# Mutating a minibinder against minor tail protein U

The target is minor tail protein U from Pasteurellaceae.

Target sequence: MKELGLIRRAVFDYLDDQIDGVDHYFCGHTVFLHDETDLPAICVFVDDAQTDDTDLCGAYWSAKLHIQVYLKSILPEDELDELMDAVIAKCEDFESEYLERFELSAVSYINDDKQAEWIIGAIQYDIAFYRKGAE

Starting binder sequence: PSAVTLFSMAQLIMLRIRRLKKNGESPADSIAEMEEVIREAEAKGFYQGSNARLKEEHLKFIREHQ

All structures and mutation effects here come from computation, not experiment.

## 1. R16A and R18M

Compared with the parent sequence, R16A with R18M is a large predicted loss. In the parent, helix 1 of the binder uses Arg16 for a salt bridge to target Asp112 and Arg18 for a hydrogen bond to target His34. The mutant cannot be placed reliably on the target, and either mutation could be responsible.

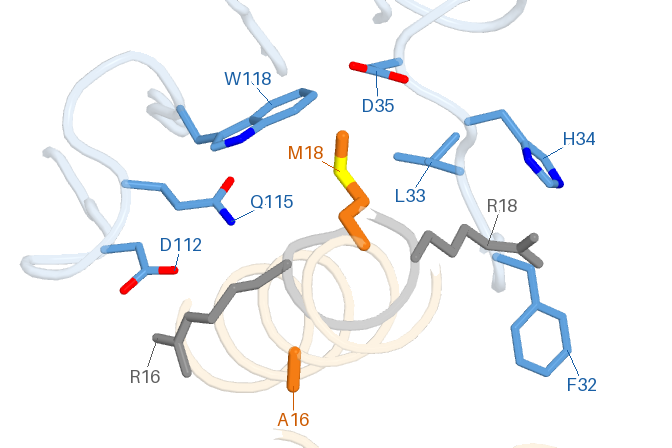
R16A and R18M overlaid on the parent's pose near target His34 and Asp112, with old side chains gray, new ones orange and target residues blue. The close-ups each come from a single predicted structure, whose polar contacts are dashed; the text goes by what most predictions agree on, which may be fewer bonds.

## 2. T5A, F7A, L15F and H58Y

With these four mutations included, the binder should track the parent sequence closely. Binder Ala7 gives up phenylalanine's packing on target His29 and Phe45, and Tyr58 loses target Val31. Meanwhile, binder Ala5 settles against target Ile110, and Phe15 trades target His34 for Asp35. Gains and losses may be cancelling, and nothing is kept.

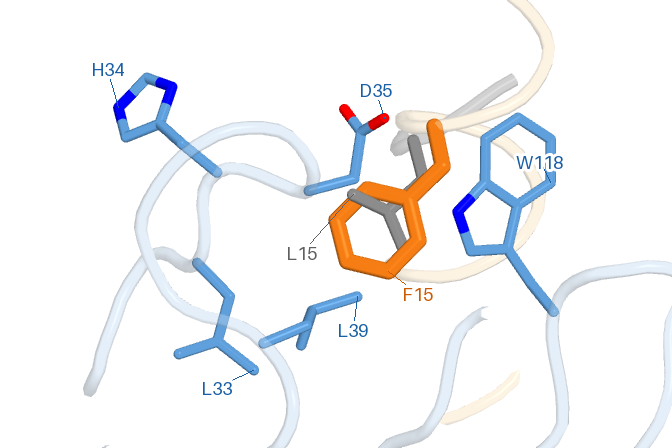
L15F beside target Leu33, His34, Asp35 and Trp118.

## 3. L15F

The binder is changed by L15F alone, and predicted binding improves. Leucine at this helix 1 position touches target Leu33, His34 and Trp118. Phenylalanine keeps those and reaches Asp35, Leu39 and Tyr70, so the larger ring probably fills this partly aromatic pocket better. The previous mutant's other changes apparently masked the benefit. L15F enters the parent sequence.

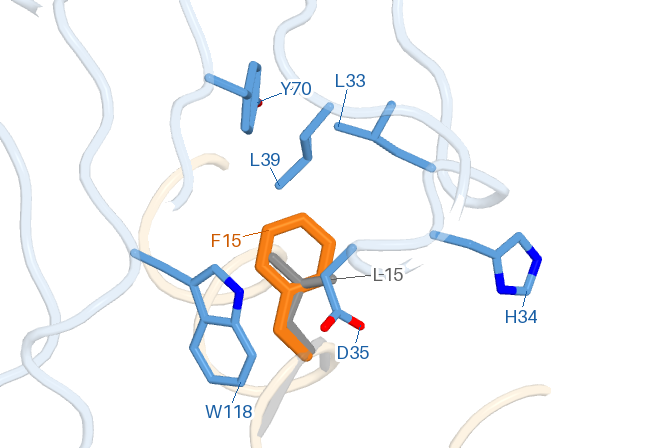
L15F among target Leu33, Leu39, Tyr70 and Trp118.

## 4. L12I and N51Y

L12I with N51Y versus the parent sequence: equivalent in the model. Binder Ile12 holds target Ile110 and Ile120 but loses Trp118. On helix 3, Tyr51 exchanges a hydrogen bond to target His29 for one to Asp47, and packs on His29 and Phase45's ring. The rearrangement brings no net advantage, so the parent stays.

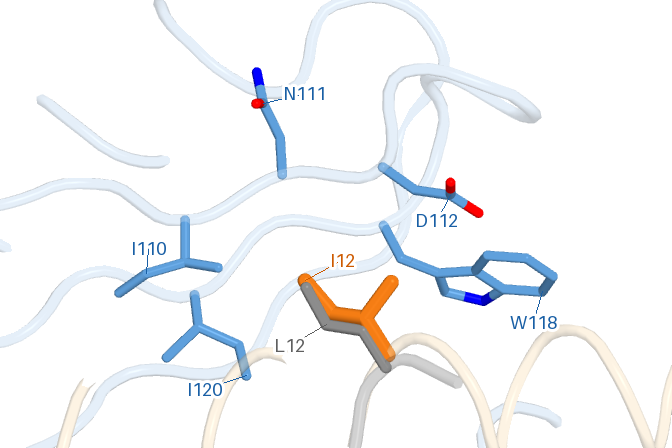
L12I near target Ile110, Trp118 and Ile120.

## 5. F7E

With F7E, the binder is expected to bind less tightly. Binder Phe7 rests on target His29, whereas glutamate only grazes it, and binder Phe15 also loses target Tyr70. A flexible, charged side chain seems a poor substitute for a flat ring here.

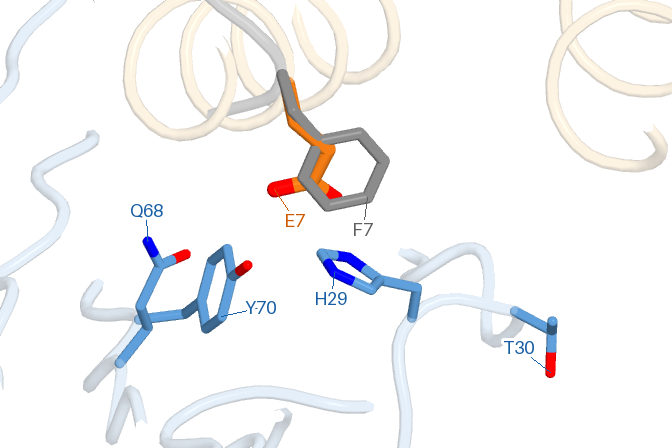
F7E near target His29, Thr30 and Tyr70.

## 6. R53W

The modelled interface after R53W is plausibly more stable. Arg53, on the binder's helix 3, has no lasting contact with the target, while tryptophan packs on target His29. Its broad ring probably adds buried surface, outweighing a lost contact between binder Glu57 and target Phe32. R53W is carried forward.

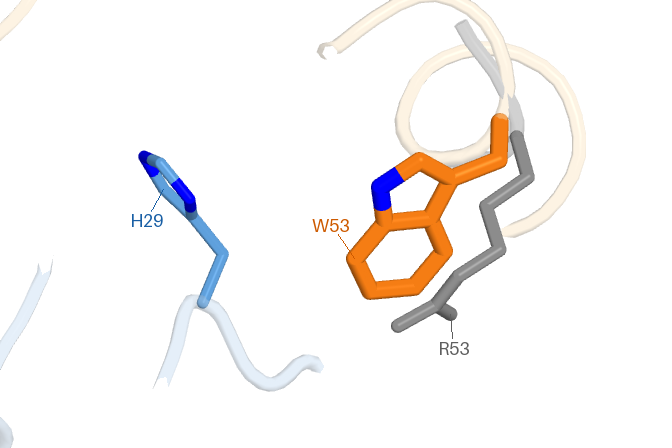
R53W beside target His29.

## 7. A10L

Against the updated parent sequence, the predicted outcome for A10L is a wash. Neither alanine nor leucine at this helix 1 position engages the target consistently. The extra hydrophobic bulk appears to have nothing to pack on in this pose, and it is not kept.

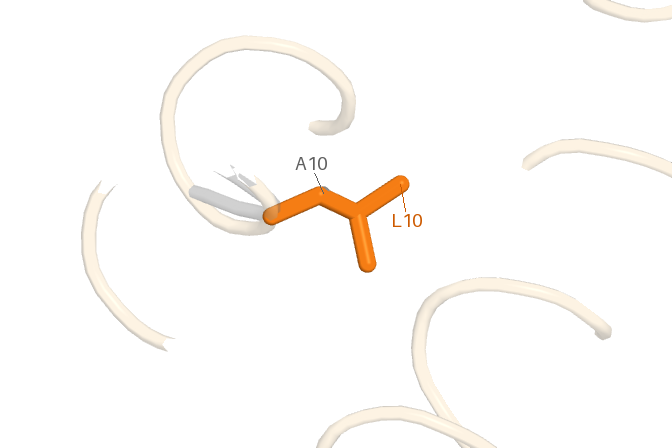
A10L, with no target residue close enough to draw.

## 8. S8A and R18Y

As long as S8A and R18Y are included, the binder is predicted to outbind the parent sequence. Binder Ala8 gives up serine's hydrogen bond to target Gln68 but packs on Ile120 as well as Ile110. Binder Tyr18 replaces arginine's hydrogen bonds to target Leu33 and His34 with packing on Phe32 and His34.

Binder Met14 and Phe61 also meet target Phe32, suggesting that a hydrophobic cluster is forming. Both mutations are kept, though their contributions cannot be separated.

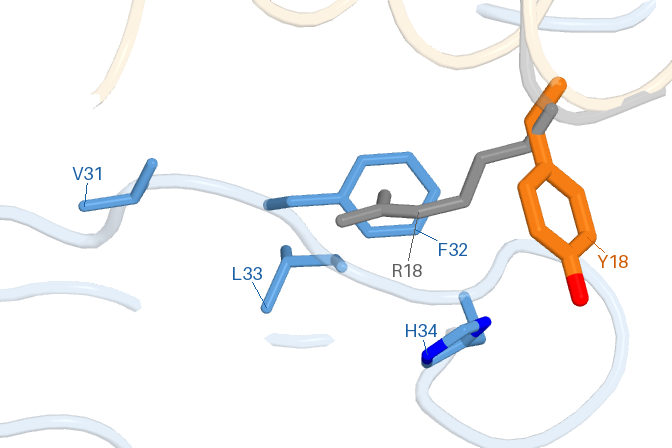
R18Y beside target Phe32 and His34.

## 9. H58P

The binder is changed by H58P, and severe impairment is predicted. Binder His58 only brushes target Val31, and proline does pack on Phe32. However, proline lacks the backbone NH needed within a helix and may distort helix 3. Contacts also vanish farther away, including binder Phe7 on target Phe45 and the salt bridge from binder Arg19 to target Asp35.

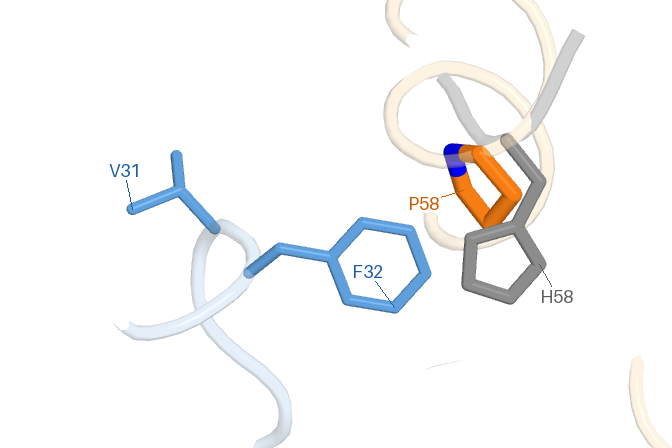
H58P near target Val31 and Phe32.

## 10. L12F and F61L

L12F with F61L versus the parent sequence: much weaker, by prediction. Binder Phe12 keeps leucine's partners and adds target Ile119, while Leu61 still touches target Phe32. Yet binder Phe7, Ala8 and Tyr18 lose target Phe45, Ile120 and Phe32, respectively. The bulky ring at 12 may displace helix 1, or the smaller residue at 61 may loosen the cluster around target Phe32.

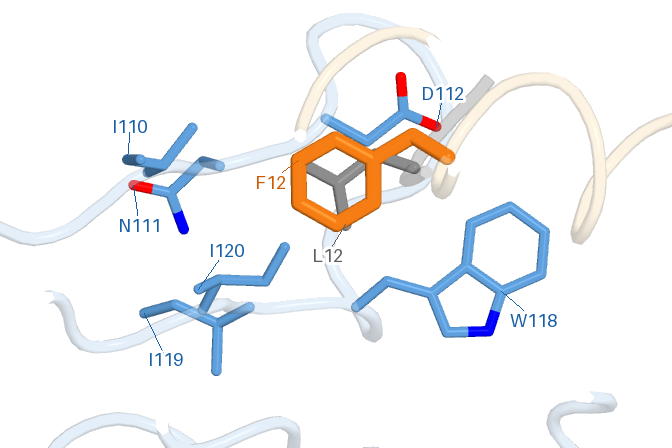
L12F among target Ile110, Trp118, Ile119 and Ile120.

## 11. F7D and M9L

With F7D and M9L, the binder is expected to bind far less tightly. Binder Asp7 hydrogen-bonds to target His29 but loses Phe45, while position 9 stays at the fringe of the interface. Given the result for F7E, swapping the ring for an acid is the likelier cause.

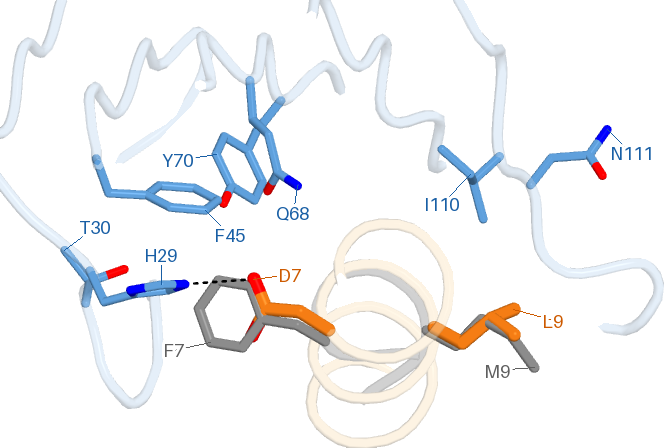
F7D and M9L near target His29, Phe45 and Ile110.

## 12. F7Y, A10L, M14A and K22E

After these four mutations, the modelled interface is plausibly more stable. Binder Tyr7 preserves the ring packing on target His29 and Phe45 and adds a hydrogen bond to the Thr30 backbone. Binder Leu10 now reaches target Phe32, which Ala14 still touches, and position 22 stays clear of the target. Binder Gln11 gains packing on target Phe32 and a hydrogen bond to the Leu33 backbone.

A10L made no difference earlier, so any benefit may depend on its new neighbours, perhaps on room freed by M14A. All four join the parent sequence, with no individual credit.

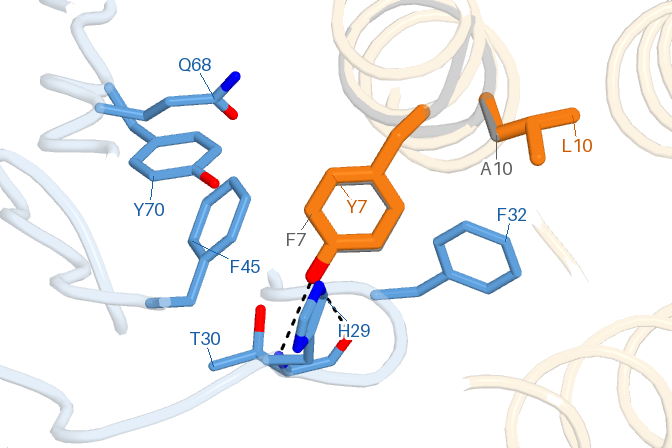
F7Y and A10L near target His29, Thr30, Phe32 and Phe45.

## 13. L12V and L54Q

Relative to the new parent sequence, L12V with L54Q is a predicted loss. The shorter binder Val12 touches target Asp112 and Ile120 but no longer reaches Ile110, Asn111 or Trp118. Binder Gln54 keeps target His29 and adds Val31, bringing a polar group to a site that held leucine. Either change could weaken hydrophobic packing.

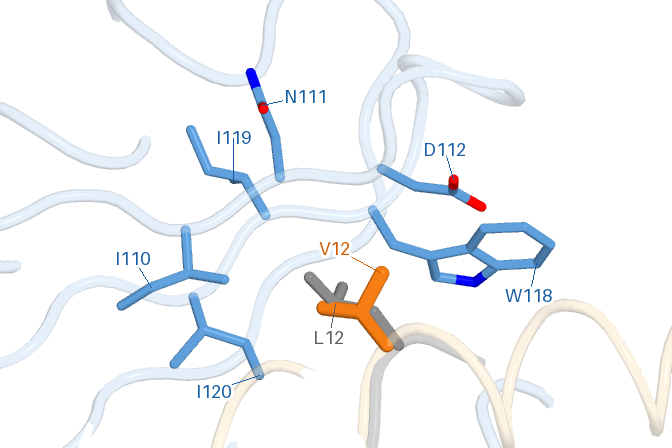
L12V near target Ile110, Asp112, Trp118 and Ile120.

## 14. Y7S, Q11H, D29E and S50E

Carrying these four mutations, the binder should underperform the parent sequence. Binder Ser7 loses target Phe45 and the Thr30 hydrogen bond, and His11 loses target Leu33 and Ile120. Binder Glu50 trades hydrogen bonds to target Asp48 for a salt bridge to target Arg8, while Glu29 merely skims target Lys114. The new charge pair apparently cannot offset the losses.

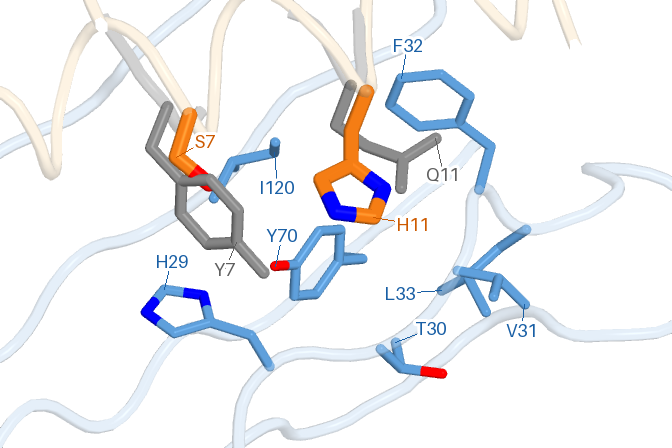
Y7S and Q11H near target His29, Thr30, Phe32 and Leu33.

## 15. T5I and E57I

The binder is changed by T5I and E57I, with no net effect predicted. Binder Ile5 packs on target Ile110, which threonine hardly reaches. Binder Ile57 touches target Val31 just as glutamate does, but binder Trp53 loses that contact. The added hydrophobicity seems to buy little, and neither mutation is retained.

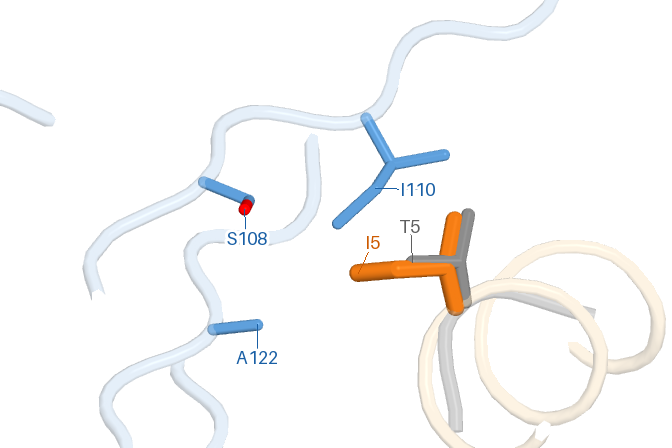
T5I near target Ser108, Ile110 and Ala122.

## 16. L54T and F61W

L54T with F61W versus the parent sequence: far weaker in the model. The shorter binder Thr54 loses target His29, while Trp61 stays on target Phe32. Binder Tyr7 also loses target Phe45, and Tyr18 its hydrogen bond to target His34. These helix 3 changes may shift how helix 1 sits, though neither can be singled out.

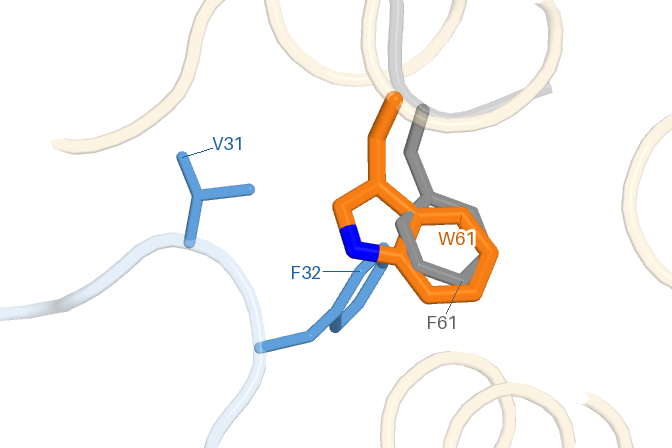
F61W beside target Val31 and Phe32.

## 17. F15M

With F15M, the binder is expected to bind much less tightly. Methionine keeps most of binder Phe15's partners but loses target His34, and binder Gln11 loses packing on target Leu33 and Ile120. Since phenylalanine also beats leucine, this pocket appears to want a rigid aromatic ring.

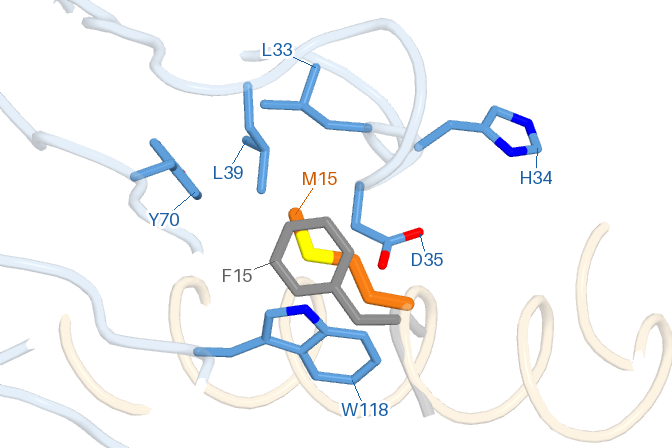
F15M among target Leu33, His34, Leu39 and Trp118.

## 18. L10I

The modelled interface after L10I is plausibly as stable as before. Leucine and isoleucine both pack on target Phe32. Binder Trp53 gains target His29 while binder Met34 loses target Phe32, apparently an even exchange. The parent keeps leucine.

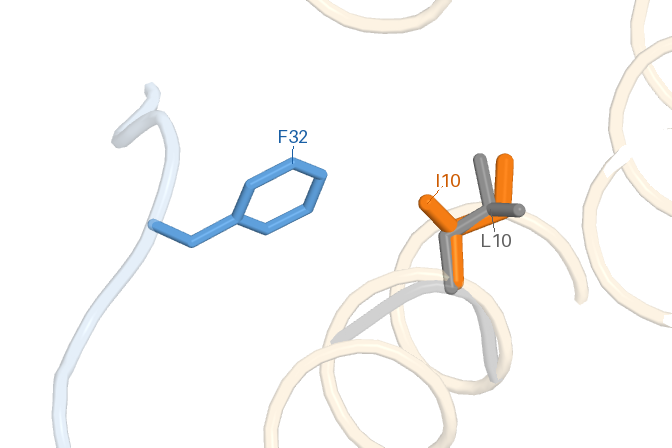
L10I beside target Phe32.

## What this target wants

The best design is mutant 12, which is predicted to bind far better than the starting binder. It carries F7Y, S8A, A10L, M14A, L15F, R18Y, K22E and R53W.

Final binder sequence: PSAVTLYAMLQLIAFRIYRLKENGESPADSIAEMEEVIREAEAKGFYQGSNAWLKEEHLKFIREHQ

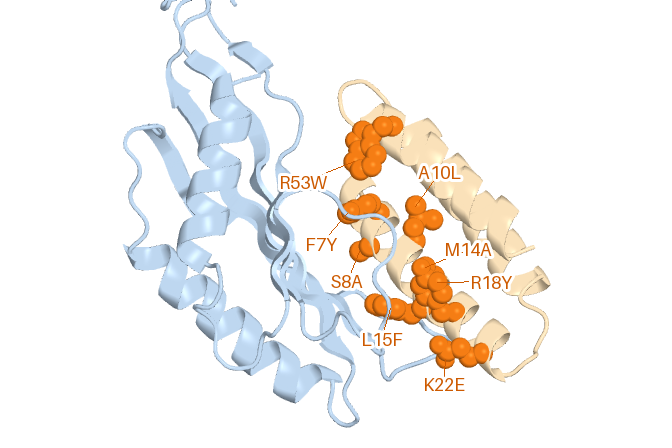
The final complex, with the target pale blue, the binder pale orange and side chains that differ from the start as orange spheres.

The predictions favor an interface carried by the binder's helix 1 and supported by helix 3. The clearest preferences are for aromatic residues: phenylalanine at 15 against target Leu33, His34 and Trp118, tyrosine or phenylalanine at 7 against target His29 and Phe45, and tryptophan at 53 near target His29 and Val31.

Evidence from combined mutations supports alanine at 8 and leucine or isoleucine at 12, facing target Ile110 and Ile120. It also supports surrounding target Phe32 with binder Leu10, Ala14, Tyr18 and Phe61, and keeping Leu54 on target His29. The best model retains polar links from binder Gln11 to the target's Leu33 backbone, from Arg16 to target Asp112, and from Arg19 to target Asp35 and Glu117.

The predictions argue against acidic or small residues at binder position 7, methionine at 15 and proline at 58. More tentatively, they discourage resizing the side chains at 12 and 61, or making 54 polar.